The target was the flagellar biosynthesis regulator FlaF from Devosia.

Target sequence: MLLVKAAMGIQRVRDQWPVSFGELRVALTFNRKLWTVFMGSSVRDDNTLPAAVRQNVANLGIFILNETREILLEPTAPAKLDVLININRQLAAGLRGS

Starting nanobody (numbered sequentially, not by an antibody scheme): QVQLQESGGGLVQAGGSLRLSCAASEHTDRISFVGWFRQAPGKEREFVAAIYRSSGSAYYADSVKGRFTISRDNAKRTQYLQMSSLKPEDTAVYYCAAAEGGLWFLSPDGYDYWGQGTQVTVSS

The predicted pose of the binder on its target:
């Protein structure tokens, strides 16, 4: 699942810190592109997420885009990656259980 | 059950500072986020700040970034919201909250435990 793949990419950067800016940018850009898709379109026809959940996904997407920008502007705090990993893994788990 | 108690609210002049405290009745390993929300009259409860317990990293609403600082003292089971450069728009009831899940930390619906609230009033 793409959410888990994105989390794994960020996790590698977190575990291997310090890393090059390029390595950080690649991992965060993959996740940012994924969340842009989630914000801009519904999950396909076999997914019936409630409207409140869809709104919460949009709000998290805005957070992730903003947090990614902040991390890339000042890449000095690898602990900030942990919340991004957690969000992706929890959302992936919730989509399977709903 | 975790019980939360806020303190430190009050009346303050614009430009002033105030520090809110939130004491928890017990620790639990299940808490992922501790945070603050606020509710102005006629408005919905809105996100202010949170700490992701695993990393200690803090996150802020855009409207308070640079002015507010959330912190915690695990030994005292207490979290704090230091508010500086206060504006009349910051007037609200402030609630501390704790969440077992970490996904919906930006929404009040994502929090399992709530304090009763403390009033902050910023005069011009």
């Amino acid at each position: 699942m793409l959410l888990v793949k994105a989390a794994m990419g960020i996790q590698r950067v977190r575990d291997q810190w310090p890393v090059s800016f390029g390595e950080l940018r690649v991992a965060l850009t993959f996740n940012r592109k994924l969340w842009t898709v989630f914000m801009g379109s519904s999950v396909r026809d076999d997914n019936t997420l409630p409207a409140a959940v869809r709104q919460n996904v949009a709000n998290l997407g805005i957070f992730i885009l903003n947090e990614t920008r902040e991390i890339l502007l000042e890449p000095t705090a690898p602990a900030k990656l942990d919340v991004l990993i957690n969000i992706n893994r929890q959302l992936a788990a919730g989509l399977r259980g709903s | 059950q975790v019980q939360l108690q806020e303190s430190g609210g009050g009346l303050v002049q614009a430009g002033g500072s105030l520090r809110l405290s939130c004491a928890a009745s017990e620790h639990t390993d299940r808490i992922s986020f501790v945070g603050w929300f606020r509710q102005a009259p006629g408005k919905e409860r809105e996100f202010v700040a949170a700490i992701y317990r695993s990393s200690g990293s803090a996150y802020y609403a855009d409207s308070v970034k640079g002015r507010f600082t959330i912190s915690r003292d695990n030994a005292k089971r207490t979290q704090y919201l230091q508010m500086s450069s206060l504006k009349p728009e910051d007037t609200a009831v402030y609630y501390c909250a704790a969440a077992e899940g970490g996904l919906w930390f930006l929404s009040p619906d994502g929090y399992d435990y709530w304090g009763q609230g403390t009033q902050v009033t910023v005069s011009s």

All structures and binding effects here are model predictions, and experiments might show something different.

## Variant 1

Mutating the nanobody's Tyr59 to Asp, Leu103 to His and Phe105 to Ile gave a far poorer predicted binder than the starting design. In CDR3, Leu103 had rested against the target's Leu60, Ile87, Gln90 and Leu91, while Phe105 and CDR2's Tyr59 met target Phe63 and Val83. No reliable complex emerged, plausibly because polar or smaller side chains suited this greasy surface badly.

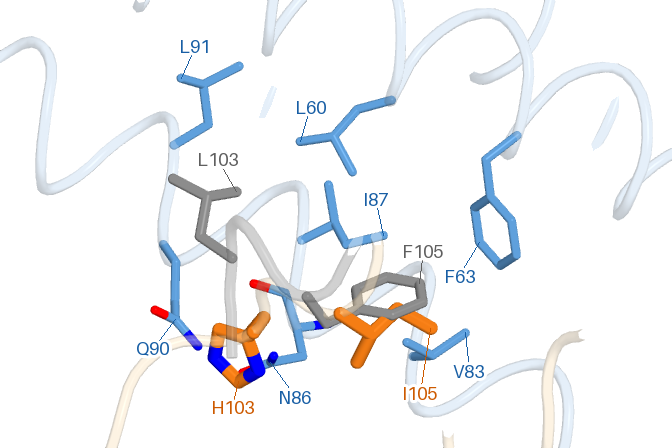
Leu103 to His and Phe105 to Ile, overlaid on the earlier pose near Leu60, Phe63 and Ile87, with old side chains gray, new ones orange and target residues blue. Only one of the repeated predictions is pictured each time, with dashes for its possible hydrogen bonds; the text counts only contacts that most of the models share.

## Variant 2

Ser55 to Gly, Ala58 to Thr and Leu106 to Phe made a better predicted binder, which became the best design so far. In CDR3, Leu106 had touched target Leu60 and Phe63; the broader ring lay against Asn56, Asn59 and Leu60. In CDR2, Gly55 traded serine's contacts with target Ala79 and Asp82 for a backbone hydrogen bond to Lys80, while Thr58 only grazed the target.

The nanobody's Ser54 and Ser57 gained hydrogen bonds to target Asp82 and Glu67, respectively, perhaps offsetting the lost salt bridge between framework Lys65 and target Glu70.

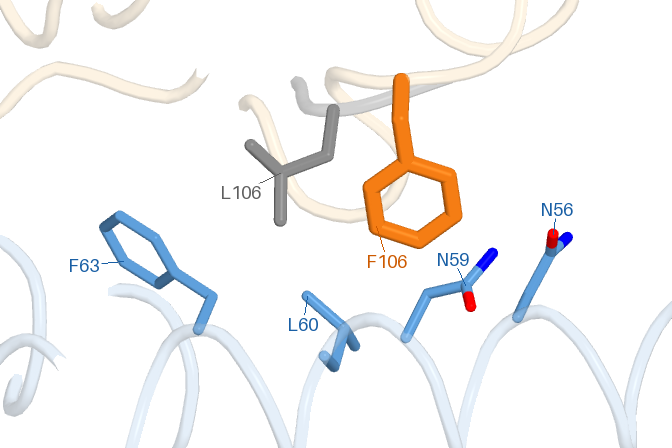
Leu106 to Phe beside target Asn56, Asn59, Leu60 and Phe63.

## Variant 3

With Gly55 to Tyr, Gly101 to Asp and Phe105 to Leu, the nanobody was a far poorer predicted binder and could not be placed reliably. Gly55 and CDR3's Gly101 had made backbone hydrogen bonds to target Lys80 and Asn86. Tyrosine may have crowded CDR2, and leucine lacked the ring that had met target Leu60 and Phe63.

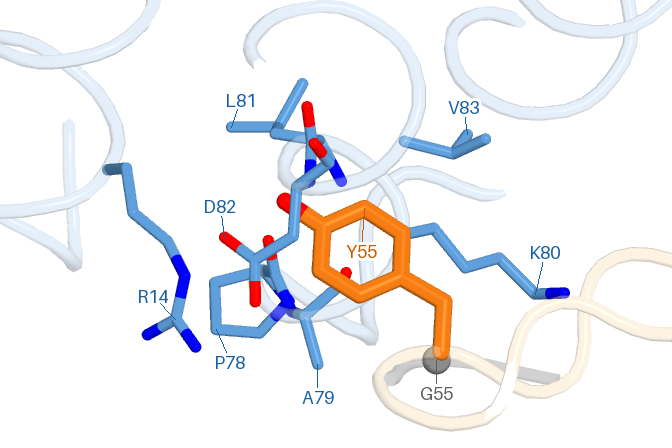
Gly55 to Tyr, overlaid on the earlier pose near target Ala79, Lys80 and Asp82.

## Variant 4

Ser57 to Val, Thr58 to Ile and Phe106 to Ser produced a far poorer predicted binder. Its pose was uncertain, but valine could not replace serine's hydroxyl bond to target Glu67, and Ser106 offered little to cover target Leu60. Thr58 had had little contact to lose.

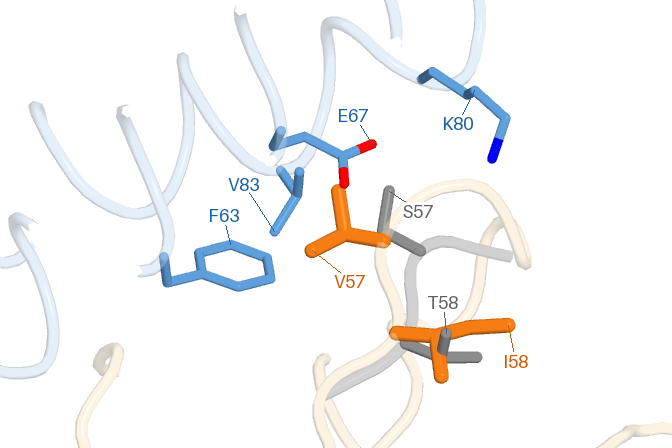
Ser57 to Val and Thr58 to Ile, overlaid on the earlier pose near target Phe63 and Glu67.

## Variant 5

Combining Ser57 to Ile, Gly101 to Ala and Phe105 to Asn yielded a far poorer predicted binder, without a dependable pose. Isoleucine removed the hydroxyl facing target Glu67, and asparagine put a polar amide where a ring had met target Leu60 and Phe63. Either could have been costly.

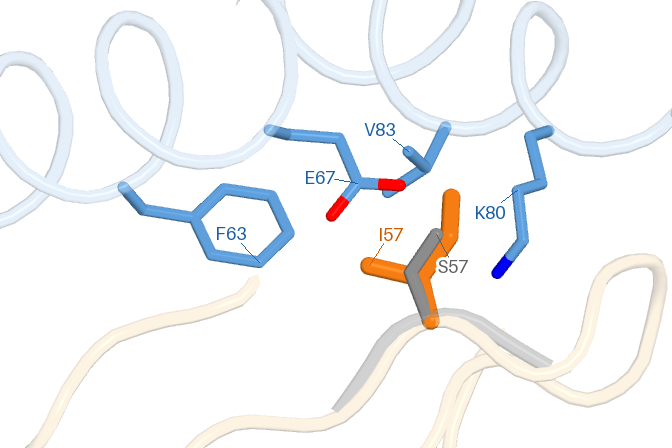
Ser57 to Ile, overlaid on the earlier pose near target Glu67 and Val83.

## Variant 6

The variant carrying Ser54 to Ala, Ser57 to His and Phe105 to Leu was a far poorer predicted binder. No convincing complex formed. The serines had hydrogen bonded to target Asp82 and Glu67; alanine has no hydroxyl, and histidine, although a possible donor, may have been too bulky. Losing the Phe105 ring could also have mattered.

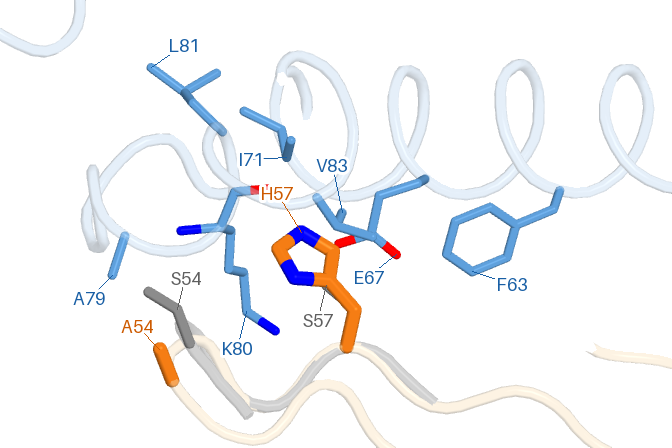
Ser54 to Ala and Ser57 to His, overlaid on the earlier pose near target Glu67 and Lys80.

## Variant 7

Gly56 to Arg with Phe105 to Tyr resulted in a far poorer predicted binder, its placement unresolved. CDR2's Gly56 had skimmed target Lys80, which might repel an arginine. Tyrosine kept the ring at 105 but added a hydroxyl that may have found no partner near target Leu60 and Phe63.

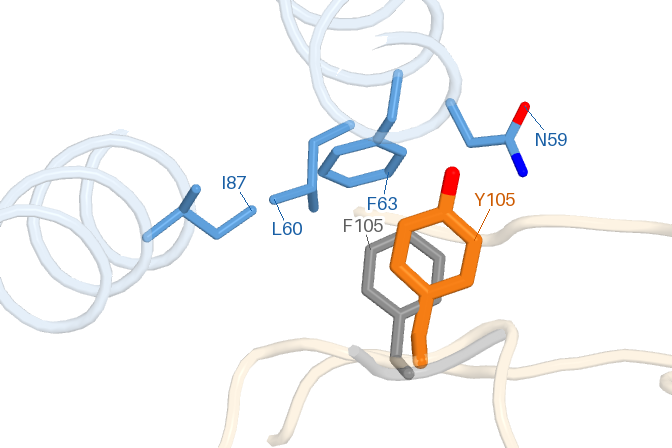
Phe105 to Tyr, overlaid on the earlier pose near target Leu60, Phe63 and Ile87.

## Variant 8

After Tyr52 to Trp, Gly101 to Pro and Phe106 to Tyr, the design was a far poorer predicted binder, with no trustworthy pose. CDR2's Tyr52 had fitted against target Asp82, Val83 and Asn86, where tryptophan may have been too large. Proline could have strained CDR3, and Tyr106 added polarity near target Leu60.

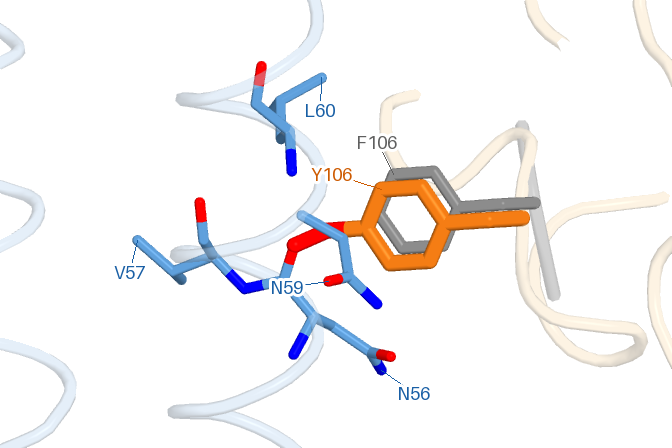
Phe106 to Tyr near target Asn56, Asn59 and Leu60.

## Variant 9

Tyr52 to Ala, Gly55 to Ser and Gly101 to Leu made a far poorer predicted binder. The complex was poorly defined. Alanine probably left a gap over target Val83 and Asn86, while replacing the glycines may have restricted loops whose backbones had bonded to the target.

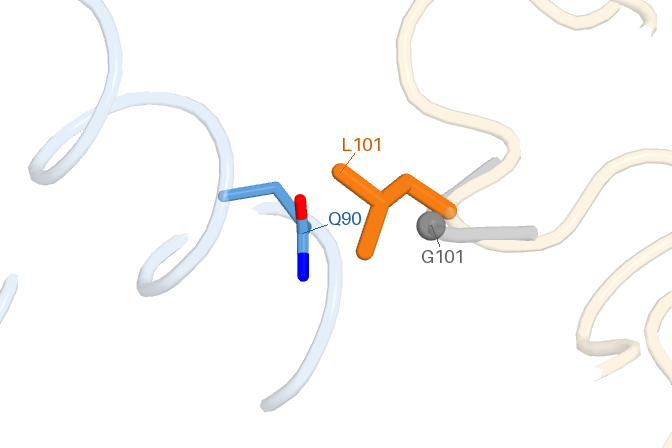
Gly101 to Leu, overlaid on the earlier pose near target Gln90.

## Variant 10

Changing Leu103 to Glu and Phe106 to Leu gave a far poorer predicted binder that found no settled position. Leu106 had been compatible with the starting complex, so glutamate was the likelier cause: burying a charge among target Leu60, Ile87 and Leu91 would cost it favorable contact with water.

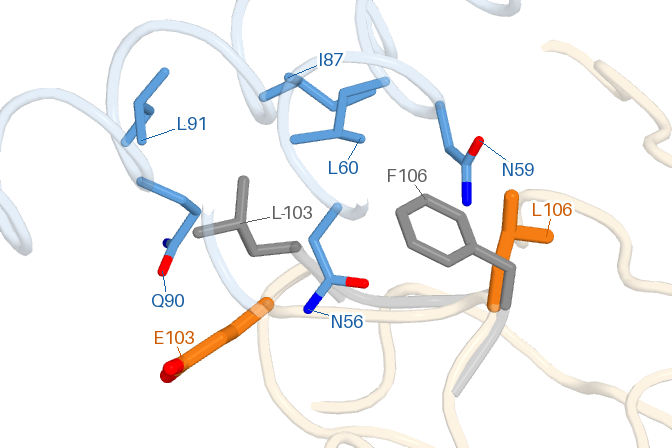
Leu103 to Glu and Phe106 to Leu, overlaid on the earlier pose near target Leu60, Ile87 and Leu91.

## Variant 11

Arg53 to Trp, Gly55 to Ser and Phe106 to Leu added up to a far poorer predicted binder. Position 53 in CDR2 made no lasting target contact with either side chain. Ser55 lacked glycine's bond to target Lys80, and Leu106 met target Leu60 and Phe63 but not Asn56 or Asn59. The nanobody's Ser54 and Ser57 also lost their hydrogen bonds. Despite new contacts elsewhere, these reversions seemed to undo the gains of variant 2.

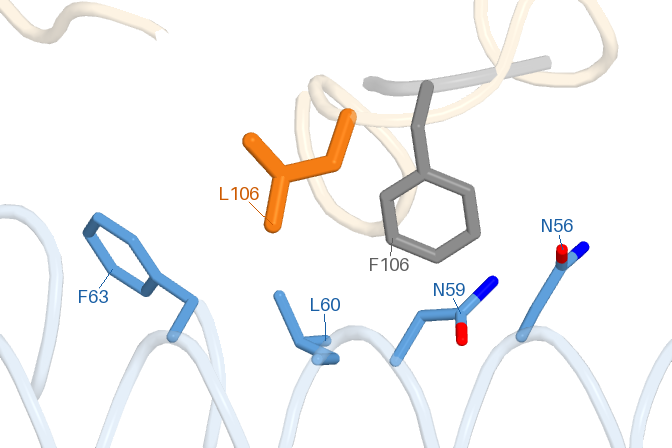
Phe106 to Leu beside target Asn56, Asn59, Leu60 and Phe63.

## Variant 12

With Tyr52 to Ser, Ser54 to Asp and Phe106 to Met, the result was a far poorer predicted binder, lacking a credible pose. Asp54 replaced a hydrogen bond donor to target Asp82 with a like charge, probably causing repulsion. The other mutations removed rings that had covered target Val83 and Leu60.

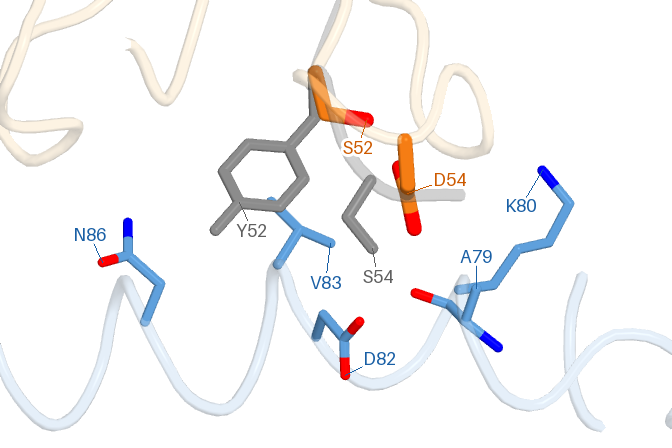
Ser54 to Asp and Tyr52 to Ser, overlaid on the earlier pose near target Asp82, Val83 and Asn86.

## Variant 13

Gly101 to Asn and Gly102 to Ile produced a better predicted binder, and both were carried forward. Gly102 had made no persistent contact, whereas Ile102 nestled against target Asn86, Ile87 and Gln90, plausibly extending CDR3's hydrophobic patch. Asn101 gave up glycine's backbone bond to target Asn86, so that bond was dispensable here. The nanobody's Tyr52 now hydrogen bonded to Asn86, and its Leu103 backbone to target Asn56. Neither mutation was tested alone.

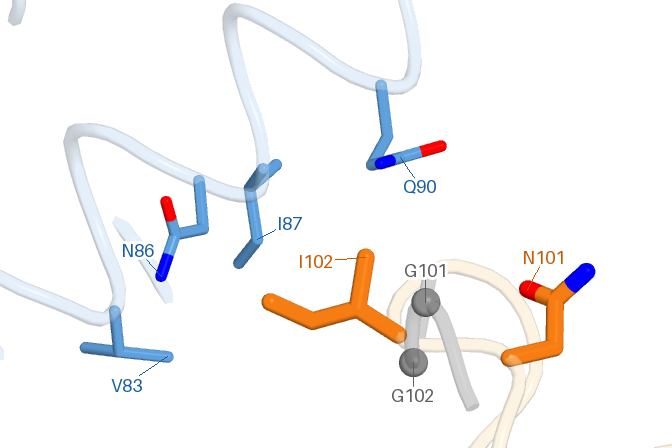
Gly101 to Asn and Gly102 to Ile beside target Asn86, Ile87 and Gln90.

## Variant 14

Ser32 to Ala, Arg53 to Trp and Trp104 to Arg yielded a better predicted binder, the new best design so far. Positions 32, in CDR1, and 53 had no stable target contact before or after. CDR3's Trp104 had leaned on target Val53 and Asn56, while arginine only brushed Asn56. The mutated residues' contacts did not explain the gain, although the nanobody's Ser57 now reached target Val83 and its Phe106 reached Phe63.

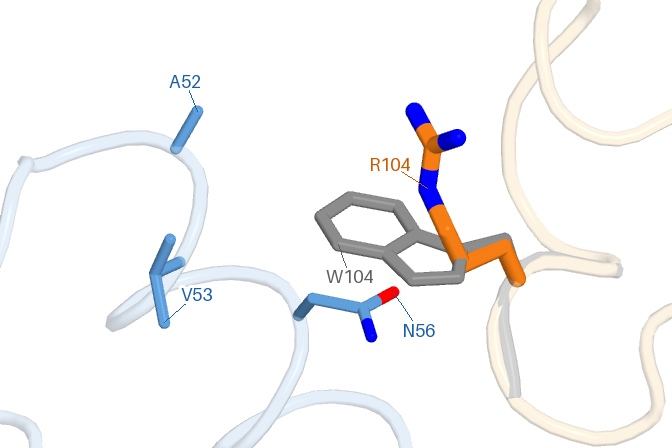
Trp104 to Arg near target Ala52, Val53 and Asn56.

## Variant 15

Ser57 to Val, Tyr59 to Arg and Arg104 to Asn gave a far poorer predicted binder, with an indeterminate pose. Arg104 had been peripheral, so the loss more likely came from removing the hydroxyl bonded to target Glu67 or replacing the ring against target Phe63 with a charged chain.

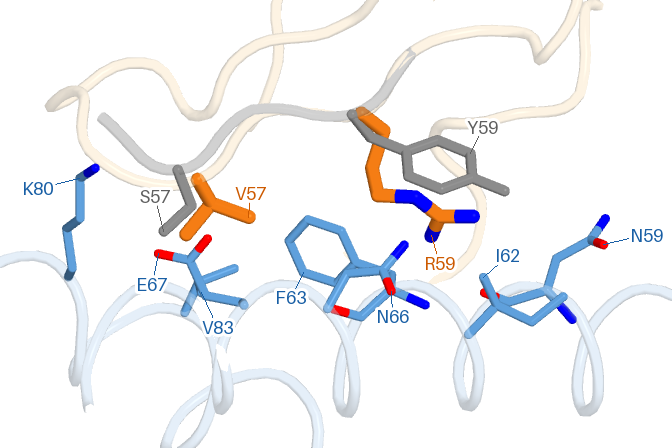
Ser57 to Val and Tyr59 to Arg, overlaid on the earlier pose near target Phe63 and Glu67.

## Variant 16

Pairing Tyr52 to His with Phe106 to Leu made a far poorer predicted binder, and the nanobody shifted on the target. His52 bonded to target Gln90 instead of Asn86 and met Ile87 instead of Asp82. Leu106 only grazed target Asn56 and Asn59, where phenylalanine had covered Asn59, Leu60 and Phe63. The nanobody's Ser57 lost its bond to target Glu67, and new hydrogen bonds elsewhere apparently did not compensate.

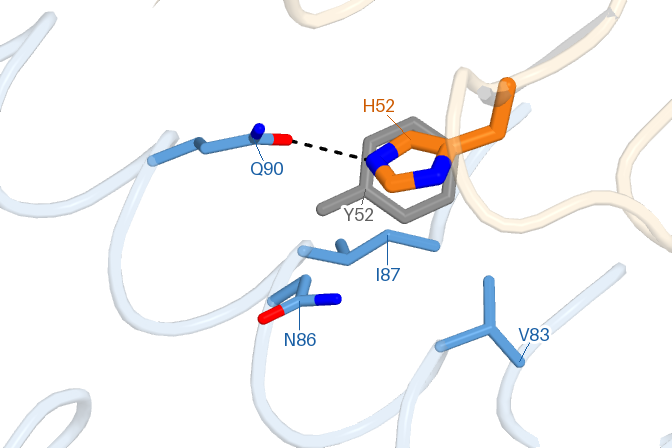
Tyr52 to His near target Val83, Asn86 and Gln90, with the old binder laid onto the new pose.

## Variant 17

The design with Gly55 to Met, Tyr59 to Phe and Leu103 to Asp was a far poorer predicted binder and had no reliable placement. Phe59 kept a ring for target Phe63, and Gly55 had been only lightly in contact. The strongest suspect was aspartate, a charge where leucine had sat among target Leu60, Ile87 and Leu91.

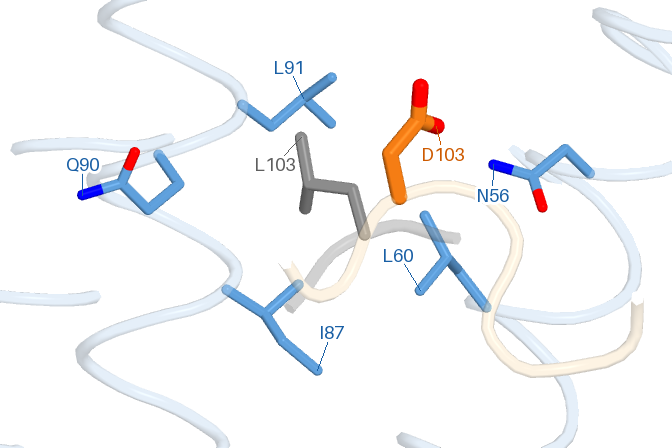
Leu103 to Asp, overlaid on the earlier pose near target Leu60, Ile87 and Leu91.

## Variant 18

Phe33 to Leu, Tyr52 to Leu and Gly55 to Ser left a far poorer predicted binder, with no clear pose. CDR1's Phe33 had met target Phe63 and Val83, and Tyr52 had covered Val83 while bonding to Asn86. Leucines preserved hydrophobicity but lacked the flat rings and tyrosine's hydroxyl, suggesting that greasiness alone was insufficient.

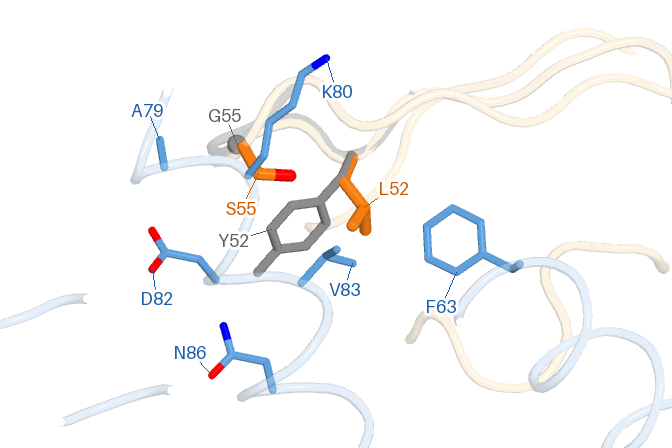
Tyr52 to Leu and Gly55 to Ser, overlaid on the earlier pose near target Asp82, Val83 and Asn86.

## Variant 19

Asp29 to Phe in CDR1 and Ala99 to Ile in CDR3 produced a far poorer predicted binder. Neither position held a target contact before or after, though the nanobody's Leu103 lost touch with target Ile87. The added bulk may have reshaped the loops, but the contacts explained little.

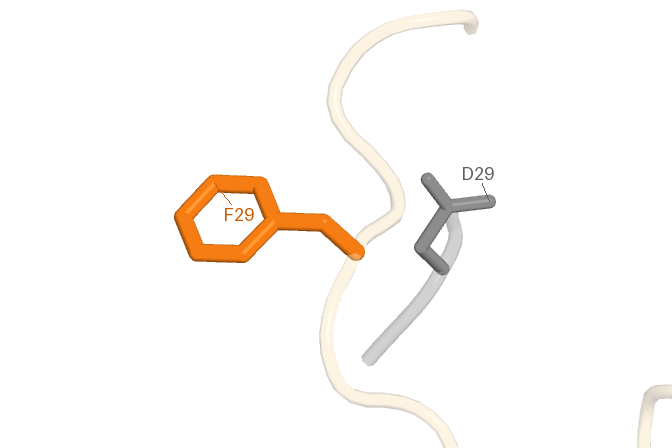
Asp29 to Phe, with no target residue close enough to draw.

## What the predictions favored

Variant 14 was the best design overall and a far better predicted binder than the start. It combined the mutations of variants 2, 13 and 14.

Final sequence: QVQLQESGGGLVQAGGSLRLSCAASEHTDRIAFVGWFRQAPGKEREFVAAIYWSGGSTYYADSVKGRFTISRDNAKRTQYLQMSSLKPEDTAVYYCAAAENILRFFSPDGYDYWGQGTQVTVSS

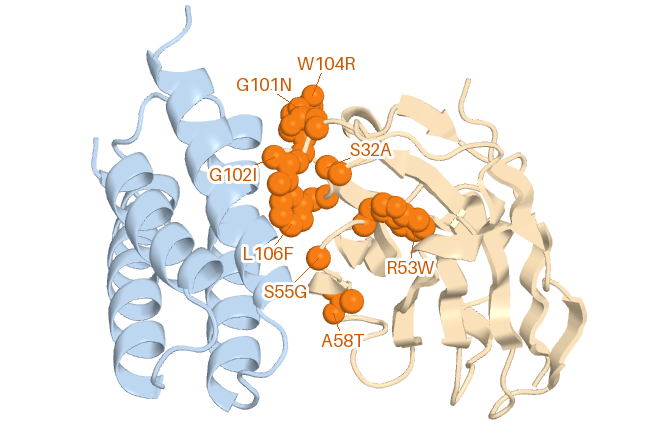
The final complex, with the target pale blue, the nanobody pale orange and side chains that differ from the start as orange spheres.

The predictions favored covering FlaF's hydrophobic helical surface, formed by Leu60, Phe63, Val83, Ile87 and Leu91. The nanobody did so with aliphatic Ile102 and Leu103 near target Ile87, and aromatic Phe33, Tyr59, Phe105 and Phe106 around target Phe63. At the polar edge, the favored residues were Tyr52, offering a ring to target Val83 and a hydrogen bond to Asn86, and a small donor, Ser57, for target Glu67. The best design also kept glycine at 55 and did not need tryptophan at 104.

Because mutations always came in groups, individual preferences remained inferences. The predictions argued against charge at nanobody position 103, an acid facing target Asp82, loss of the Ser57 hydroxyl, replacement of the rings at 52, 105 and 106, even by other aromatics, and added bulk at 29 and 99 together.